# Reading an Interface Round by Round: A Minibinder Against a YkgJ Family Protein

Let's begin with the two sequences. The target is a YkgJ family cysteine cluster protein from Spirochaetales, possibly one domain of a longer protein.

Target sequence: METEFYRNGLRFSCVRCSRCCRHEPGYVFLSMDDLKEIARFLGLDISETVDRYCRDVHINGFRRLSLKEKPNFDCIFWENGGCSIYRARPIQCRTYPFWEEYLGDEETWRSLELSCPGVNKGRLYTFEEIEELRRIRREHPPIVL

The binder is a 71-residue minibinder.

Starting binder sequence: ELSEKEFEDIEEQAEIRLYFFKKTGDFEDFESFIAYFEEVFEKNGSVDSEEFEKLFEKYADEFYEAFEKSQ

Folding the sequences together gives this model.
Amino acid sequence: METEFYRNGLRFSCVRCSRCCRHEPGYVFLSMDDLKEIARFLGLDISETVDRYCRDVHINGFRRLSLKEKPNFDCIFWENGGCSIYRARPIQCRTYPFWEEYLGDEETWRSLELSCPGVNKGRLYTFEEIEELRRIRREHPPIVL
Amino acid sequence: ELSEKEFEDIEEQAEIRLYFFKKTGDFEDFESFIAYFEEVFEKNGSVDSEEFEKLFEKYADEFYEAFEKSQ
């Protein structure tokens, strides 16, 4: 494809359904900058932050650092109906749903409507805004152990 | 040439691996530490820096001490 299907933008708004933070086993992979920001926000050093809130995960031959989950598979920072570190959210959470994995073709993008009611609704994210979110995620890759 | 930010990142990458090694004793974390420092060396060509060598030696010593305590 020589022209991106989202050249005229895509609509999205978070409707606060919390599906991305709850209900199923999942991973929130952290970049080094994410870990630093969470540690700063919580007033902890890196080692304490990792000890309390992170786990290593083996996937497809790679070890990555992820946030822990509660026993019910909620994100460890899901508390009282919201994210307790909202202003320090990892890049993965801040850039959803505009990930390269979902932007490869229109059919993949549309499949997100099954799990996120805000996809294809709400305000228009321009092509330029979407490209910036992709750039931010590319420039801050997850930690690989 | 490594920047101050790059040195901080290297140190923190070593700390994360050391944390898991101290917790589990899994030699994979020491191998990961070695591989990471080799990657930094290769990416930056010959990193001819006393600071880089001291950082490697510092953490190599910490891994060795942790290994001995786990025996």

The site on the target had three parts. Its helices supplied M32, D33, L35, K36, I46, S47, V50 and D51. Its strands supplied R55, D56, R63 and L65, and a loop near the end of the chain added I143, V144 and L145. That made a mixed surface: greasy patches, with acidic and basic residues set among them.

Everything here, structures and binding outcomes alike, was computed; nothing was measured at the bench. The starting binder could not be placed on the target with confidence, so its contacts were unknown. It served as the first current lead, and each round was compared with whichever design then held that place.

## 1. E28Y with S32K

Both mutations sat on the binder's helix 2, one swapping an acid for an aromatic ring, the other a small polar residue for a base. So, the E28Y and S32K variant versus the current lead: it was predicted to bind weaker. The lead stayed as it was.

Neither the old nor the new side chains had a reliable position against the target, so the contacts could not explain the loss. Nor could the two mutations be told apart.

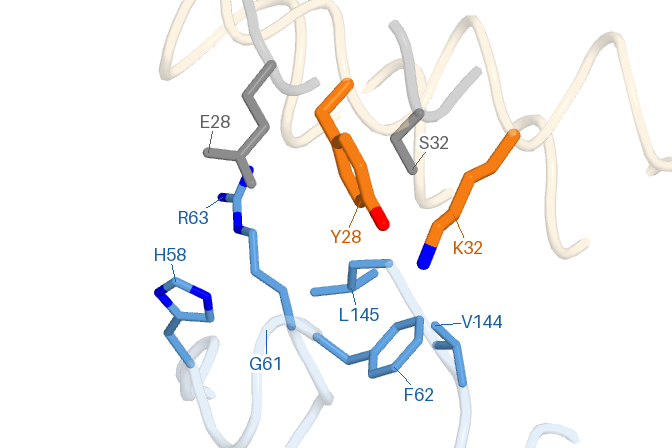
Close-up of E28Y and S32K, with the old side chains in gray, the new ones in orange and target residues, including H58, R63 and L145, in blue. Here and below, any dashes link polar atoms that lie close in one sampled model; some don't hold up in repeat predictions, and the text doesn't count them.

## 2. K5R with E12R

Here helix 1 changed. K5R kept a positive charge, while E12R reversed a negative one. Predicted affinity for the target after K5R and E12R: reduced. Neither mutation was kept.

Again there was no dependable placement before or after. The charge reversal at position 12 was the more drastic change chemically, but nothing in the model showed which mutation did the harm.

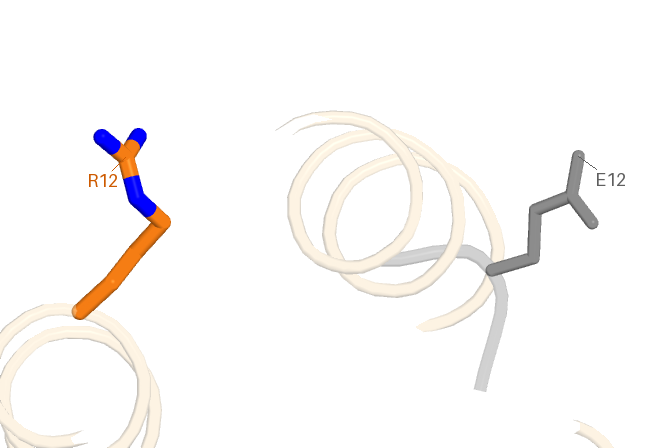
Close-up of E12R, with the old binder laid onto the new pose and no target residue close enough to be drawn.

## 3. E12Q with Y19W

Position 12 came up again, this time losing its charge but staying polar, while Y19 became a larger aromatic. Against the target, the E12Q and Y19W form was predicted to perform worse than the current lead, so E12 and Y19 stayed.

No contact could be assigned with confidence to either residue in either form, and the cause remained open.

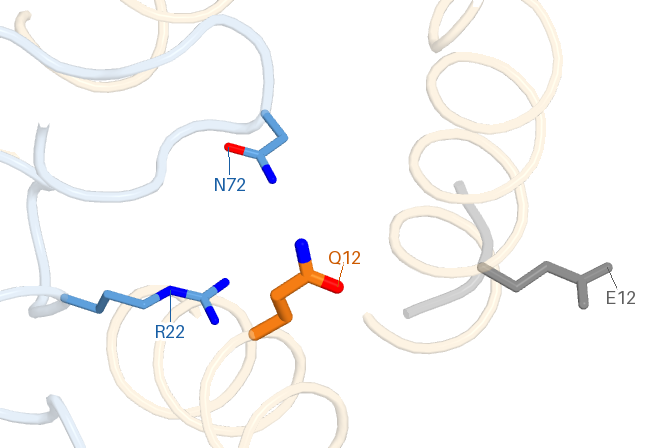
Close-up of E12Q, with the old binder laid onto the new pose and target residues R22 and N72 drawn.

## 4. E8D with D9E

These neighbors on helix 1 traded acid types: E8 became shorter, D9 longer, and both kept their negative charge. For the log, E8D with D9E versus the current lead: predicted worse. The original pair was retained.

Since charge was preserved, side-chain length may have mattered. That was only a guess, because neither version gave trustworthy contacts.

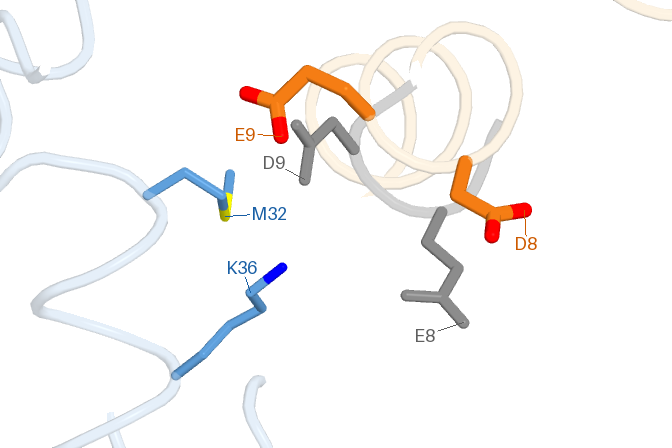
Close-up of D9E and E8D, with target residues M32 and K36 drawn.

## 5. E12V with Y19R

Position 12 now became small and greasy, and Y19 became a positively charged arginine. So, the E12V and Y19R variant versus the current lead: it was predicted to bind tighter. Both mutations were carried forward.

For the first time the binder had a confident placement. V12 rested against the target's M32 and I46, and R19 formed a salt bridge with the target's D51. A nonpolar valine plausibly suited those two nonpolar neighbors better than a charged glutamate, and R19 had an opposite charge to meet. The two mutations arrived together, though, so the credit could not yet be divided.

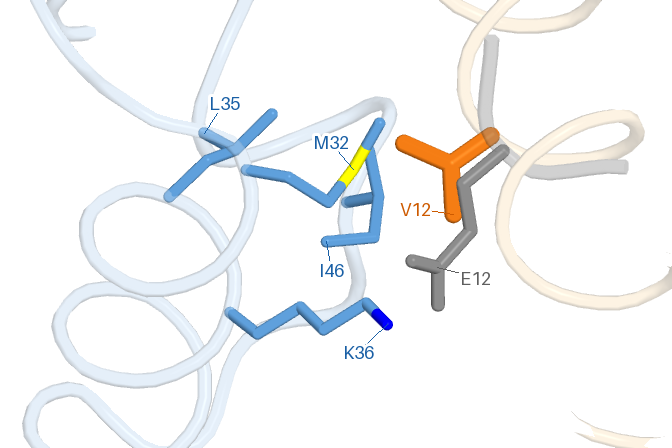
Close-up of E12V, with target residues M32, L35, K36 and I46 drawn.

## 6. E8Q with I16V

Both mutations were on helix 1: E8Q removed a charge, and I16V trimmed a greasy side chain. Predicted affinity for the target after E8Q and I16V: reduced. The lead kept E8 and I16.

In the lead, E8 made a salt bridge with the target's K36, while I16 sat among the target's L35, L65, I143 and L145. The variant lost its confident placement, so its new contacts could not be read. Losing the charge pairing and some nonpolar bulk may both have hurt, but the round did not separate them.

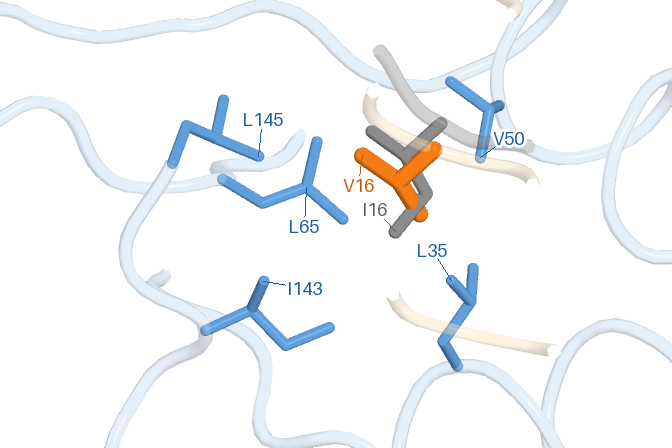
Close-up of I16V, with target residues L35, V50, L65, I143 and L145 drawn.

## 7. R19Y

This single mutation put the original tyrosine back at position 19, leaving V12 in place. Against the target, the R19Y form was predicted to perform better than the current lead, and it took over.

R19 had been paired with the target's D51. Y19 gave up that salt bridge but hydrogen-bonded to D51 and also packed against V50. A tyrosine offers both an aromatic face and a polar hydroxyl, which probably suited this mixed spot. Elsewhere, E15 came to rest on the target's I46, while F20 lost its contact with R55.

The round also settled an earlier question. The lead now differed from the starting binder only by E12V, so that mutation was predicted to help by itself.

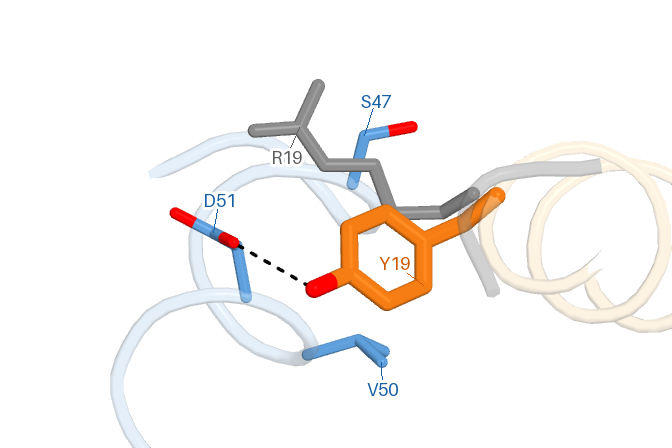
Close-up of R19Y, with target residues S47, V50 and D51 drawn.

## 8. Y19R with F20L

Arginine returned at position 19, and next to it F20 lost its aromatic ring. For the log, Y19R with F20L versus the current lead: predicted worse. Y19 and F20 were kept.

R19 still lay against the target's V50 and D51, but the hydrogen bond to D51 was gone and no salt bridge replaced it. F20 had packed on V50, D56, L65 and L145; L20 made only slight contact in that area. The smaller, ring-free side chain probably filled the space less well. Binder residues K5 and I16 also lost contacts, so the damage was not confined to the two mutated positions.

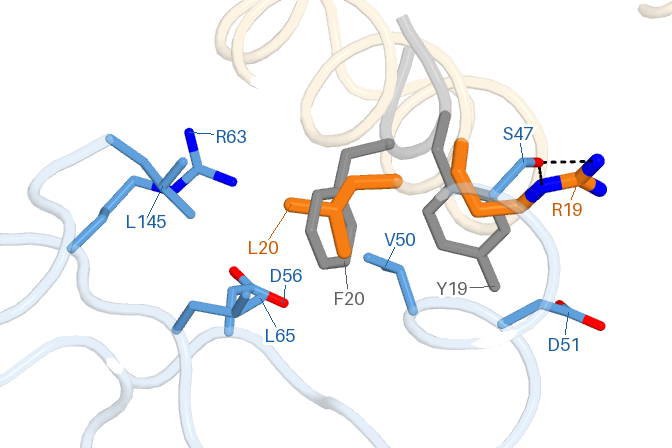
Close-up of F20L and Y19R, with target residues including V50, D51, D56, L65 and L145 drawn.

## 9. E28Y with D29Y

Two neighboring acids on helix 2 became tyrosines. So, the E28Y and D29Y variant versus the current lead: it was predicted to bind far tighter. Both tyrosines were carried forward.

E28 had made no steady contact, whereas D29 had a salt bridge with the target's R63. In the new model, Y28 packed on R63 and L145, and its side chain hydrogen-bonded to L145's backbone. Y29 hydrogen-bonded to both D56 and R63. The binder's D26 picked up a salt bridge with R63, so that arginine still had an acidic partner.

Tyrosine's mix of ring and hydroxyl seemed well matched to this patch. E28Y had lost in round 1 alongside S32K, but on a different background, so neither pairing revealed its separate effect.

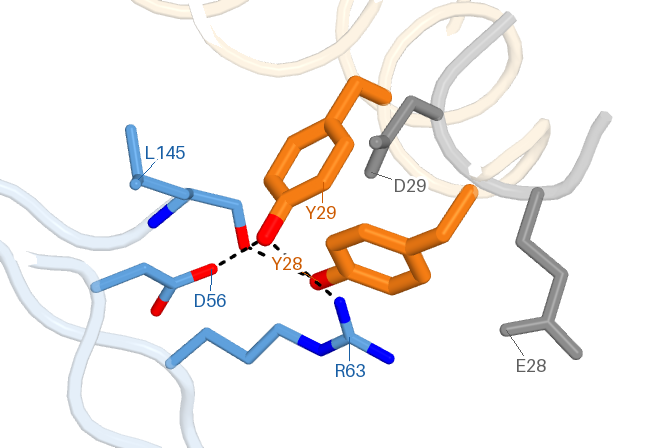
Close-up of D29Y and E28Y, with target residues D56, R63 and L145 drawn.

## 10. D9Y

Might another tyrosine work on helix 1? Predicted affinity for the target after D9Y: reduced. D9 stayed.

The aspartate had touched the target's M32 and formed a salt bridge with K36. Y9 still reached M32 and K36, and it gained a hydrogen bond to D33, yet the prediction fell. The likeliest reason was the lost negative charge opposite K36, which the new contacts evidently did not repay.

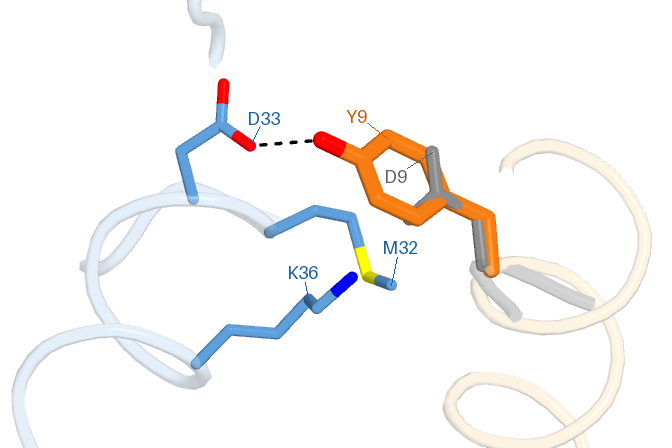
Close-up of D9Y, with target residues M32, D33 and K36 drawn.

## 11. V12I with Y29S

V12I added a little nonpolar bulk on helix 1, while Y29S removed an aromatic ring from helix 2. Against the target, the V12I and Y29S form was predicted to perform far worse than the current lead, which remained unchanged.

V12 had packed on the target's M32, K36 and I46, and Y29 had hydrogen-bonded to D56 and R63. The variant had no dependable placement, so its replacement contacts were unknown. Serine's lack of a ring was a plausible weakness, but isoleucine could not be cleared of blame.

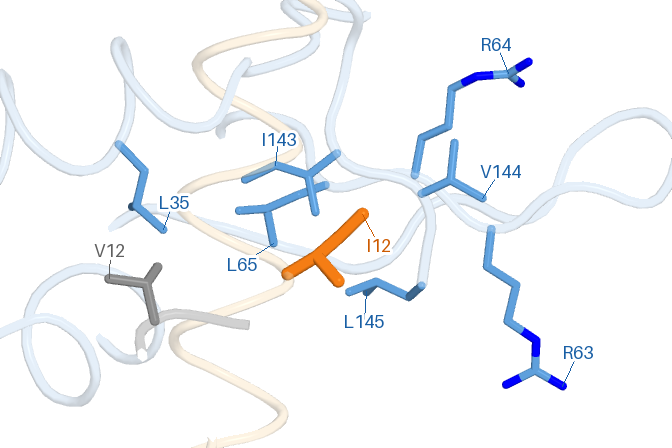
Close-up of V12I, with the variant laid onto the earlier design's pose and target residues including L35, R63, L65, I143 and L145 drawn.

## 12. F20Y with Y28A

F20Y added a hydroxyl to a ring, and Y28A took a ring away. For the log, F20Y with Y28A versus the current lead: predicted far worse. Neither was adopted.

Y20 kept all of F20's packing, on V50, R55, D56, L65 and L145, and its side chain added a hydrogen bond to D56's backbone. A28, by contrast, only grazed R63, losing Y28's contact with L145 and its hydrogen bond there. The contacts therefore pointed toward the small alanine as the problem, although the pairing left that unproven.

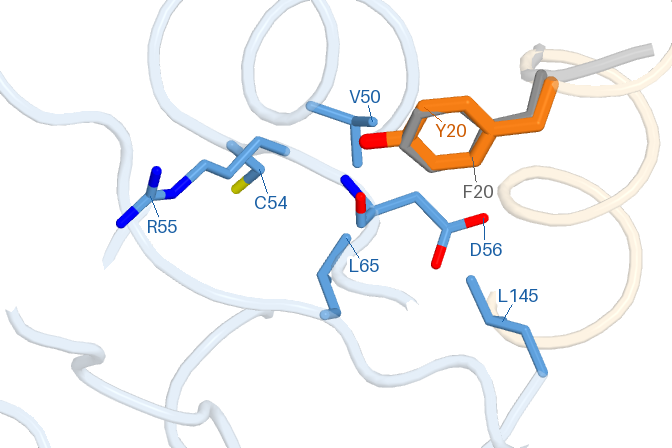
Close-up of F20Y, with target residues V50, C54, R55, D56, L65 and L145 drawn.

## 13. R17N with Y28Q

R17N shortened a charged side chain on helix 1, and Y28Q exchanged a ring for a polar amide. So, the R17N and Y28Q variant versus the current lead: they were predicted to bind about the same. The lead was left alone.

R17's side chain had hydrogen-bonded to V144's backbone and packed on L145; N17 kept only a light touch on L145. Q28 still packed on R63 but lost L145. Meanwhile, the binder's Q13 gained a hydrogen bond to V144's backbone, and Y29 packed on R63. Those gains may have offset the losses.

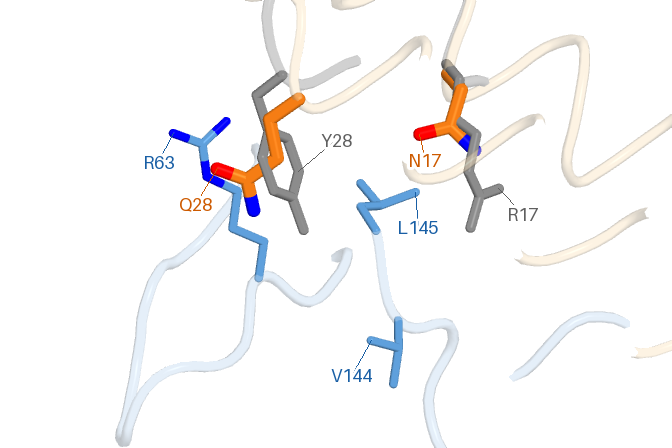
Close-up of Y28Q and R17N, with target residues R63, V144 and L145 drawn.

## 14. D9A with S32T

D9A stripped away a charge, while S32T made a modest change on helix 2. Predicted affinity for the target after D9A and S32T: greatly reduced. D9 and S32 stayed.

A9 lost the salt bridge with the target's K36 and kept just a faint contact with M32. Position 32 lightly touched L145 both before and after. The missing charge at position 9 was thus the more likely cause, though S32T was not tested separately.

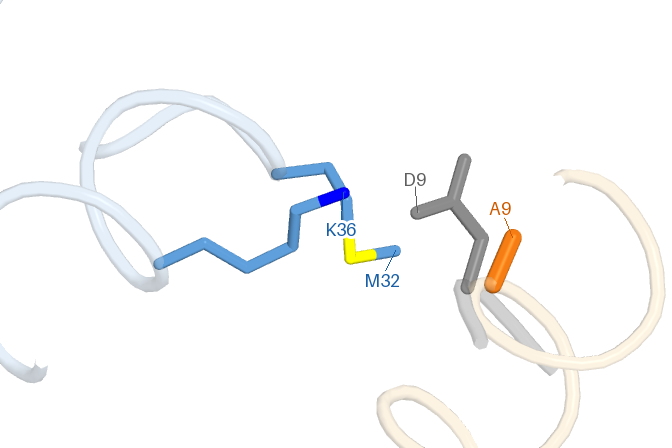
Close-up of D9A, with target residues M32 and K36 drawn.

## 15. Y19W

Tryptophan returned at position 19, now by itself. Against the target, the Y19W form was predicted to perform worse than the current lead, so tyrosine held its place.

W19 still packed on the target's D51 but lost both the hydrogen bond to it and the contact with V50. The binder's E15 gained a hydrogen bond to S47, which did not make up the difference. The larger ring seemed a poorer match for this spot than tyrosine.

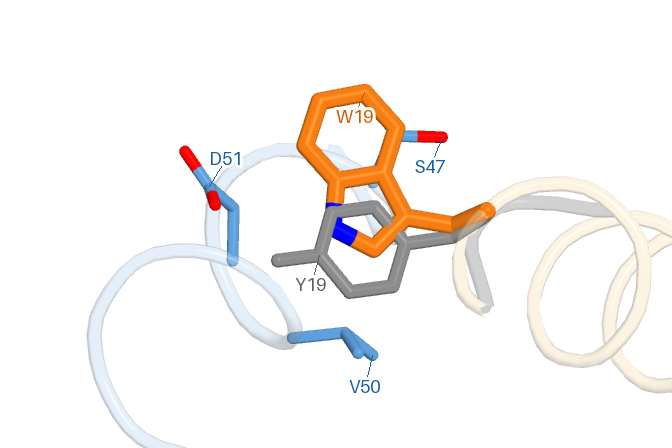
Close-up of Y19W, with target residues S47, V50 and D51 drawn.

## 16. D9A with Y28L

D9A appeared again, now beside Y28L, which kept a greasy side chain but removed the ring and hydroxyl. For the log, D9A with Y28L versus the current lead: predicted far worse. Both original residues were retained.

The salt bridge from position 9 to K36 disappeared again. L28 still packed on R63 but lost L145, including the hydrogen bond to its backbone. The binder's D26 also lost its salt bridge with R63. Loss of charge and loss of tyrosine's polar group could each have contributed.

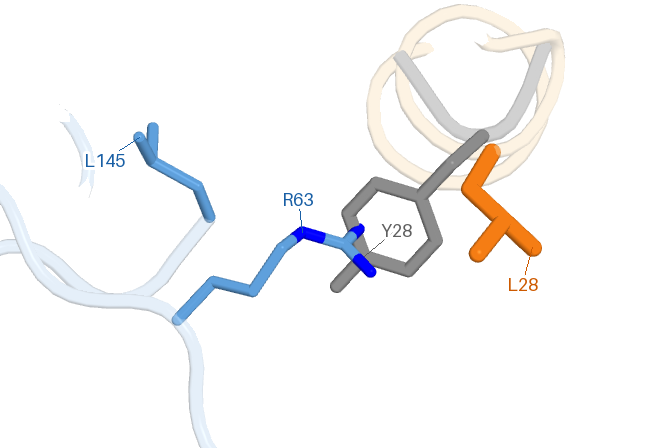
Close-up of Y28L, with target residues R63 and L145 drawn.

## 17. Q13M with E15I

Two polar residues on helix 1 became nonpolar. So, the Q13M and E15I variant versus the current lead: it was predicted to bind tighter. Both mutations were accepted.

Q13 had touched only M32; M13 reached M32 and I143. E15 had brushed I46 and S47, while I15 packed on both more firmly. Greasy side chains plausibly suited M32, I143 and I46 better than polar ones, though the round did not show how much each mutation gave. Y29 also gained packing on R63 and L145.

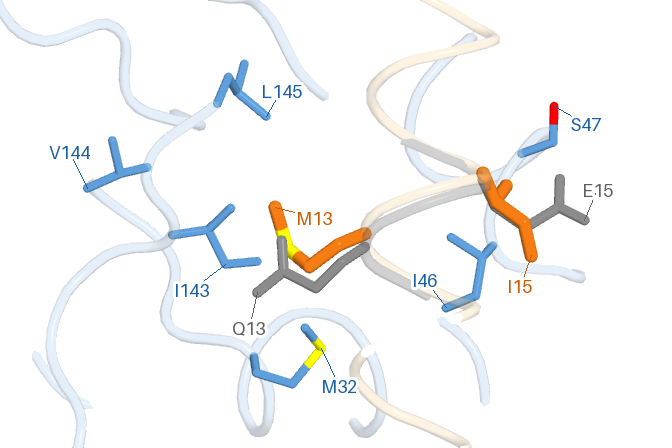
Close-up of Q13M and E15I, with target residues including M32, I46, S47, I143 and L145 drawn.

## The design that came out on top

That last variant finished as the overall best, predicted to bind far better than the starting binder. It carried five mutations: E12V, Q13M, E15I, E28Y and D29Y.

Final binder sequence: ELSEKEFEDIEVMAIIRLYFFKKTGDFYYFESFIAYFEEVFEKNGSVDSEEFEKLFEKYADEFYEAFEKSQ

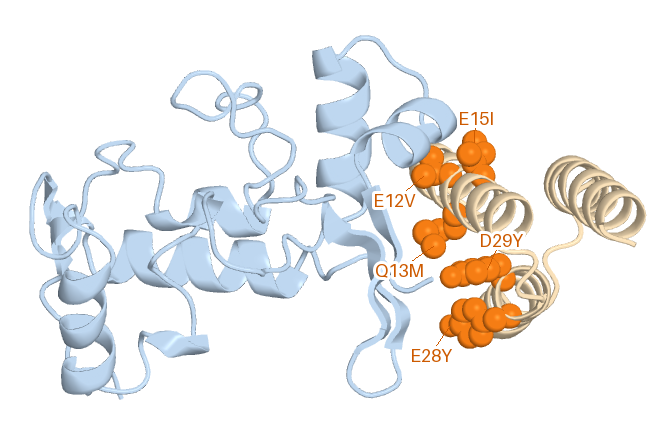
The whole final complex, with the target in pale blue, the binder in pale orange and the side chains that differ from the start shown as orange spheres.

## What this target wants from a binder

The predictions favored a greasy stretch on helix 1, bordered by well-placed charges. At position 12, valine against M32 and I46 was the best option seen. Glutamate was weaker, and variants with arginine, glutamine or isoleucine also lost, though each of those three came with a second mutation. Methionine at 13 and isoleucine at 15 were favored as a pair. I16 sat in a nonpolar pocket, and its one trimmed version lost alongside E8Q.

K36 called for acid. E8 and D9 both paired with it, and D9Y alone was predicted to be weaker. Both variants carrying D9A fell much further, each with a partner mutation. Even swapping the two acid types lost, so keeping E8 and D9 as they were looked safest.

Tyrosine was the clearest choice at 19, where it met V50 and D51; arginine and tryptophan each lost to it in single-mutation comparisons. At 20, phenylalanine covered V50, L65 and L145. Leucine and tyrosine there appeared only in losing pairs, so the case against them was weaker, especially for tyrosine, which kept the packing.

On helix 2, tyrosines at 28 and 29 engaged D56, R63 and L145. Alanine or leucine at 28, and serine at 29, appeared in much weaker pairs. Glutamine at 28 roughly held level when combined with R17N, so tyrosine was not strictly required there. K5 and D26 added salt bridges to D33 and R63, but their value was never isolated.

For a next design, then, the predictions favor nonpolar side chains facing M32, I46 and I143, acids facing K36, and aromatic residues along V50, D51, D56, R63 and L145. They advise against removing the acid at 9, or giving up the rings at 28 and 29 for small side chains.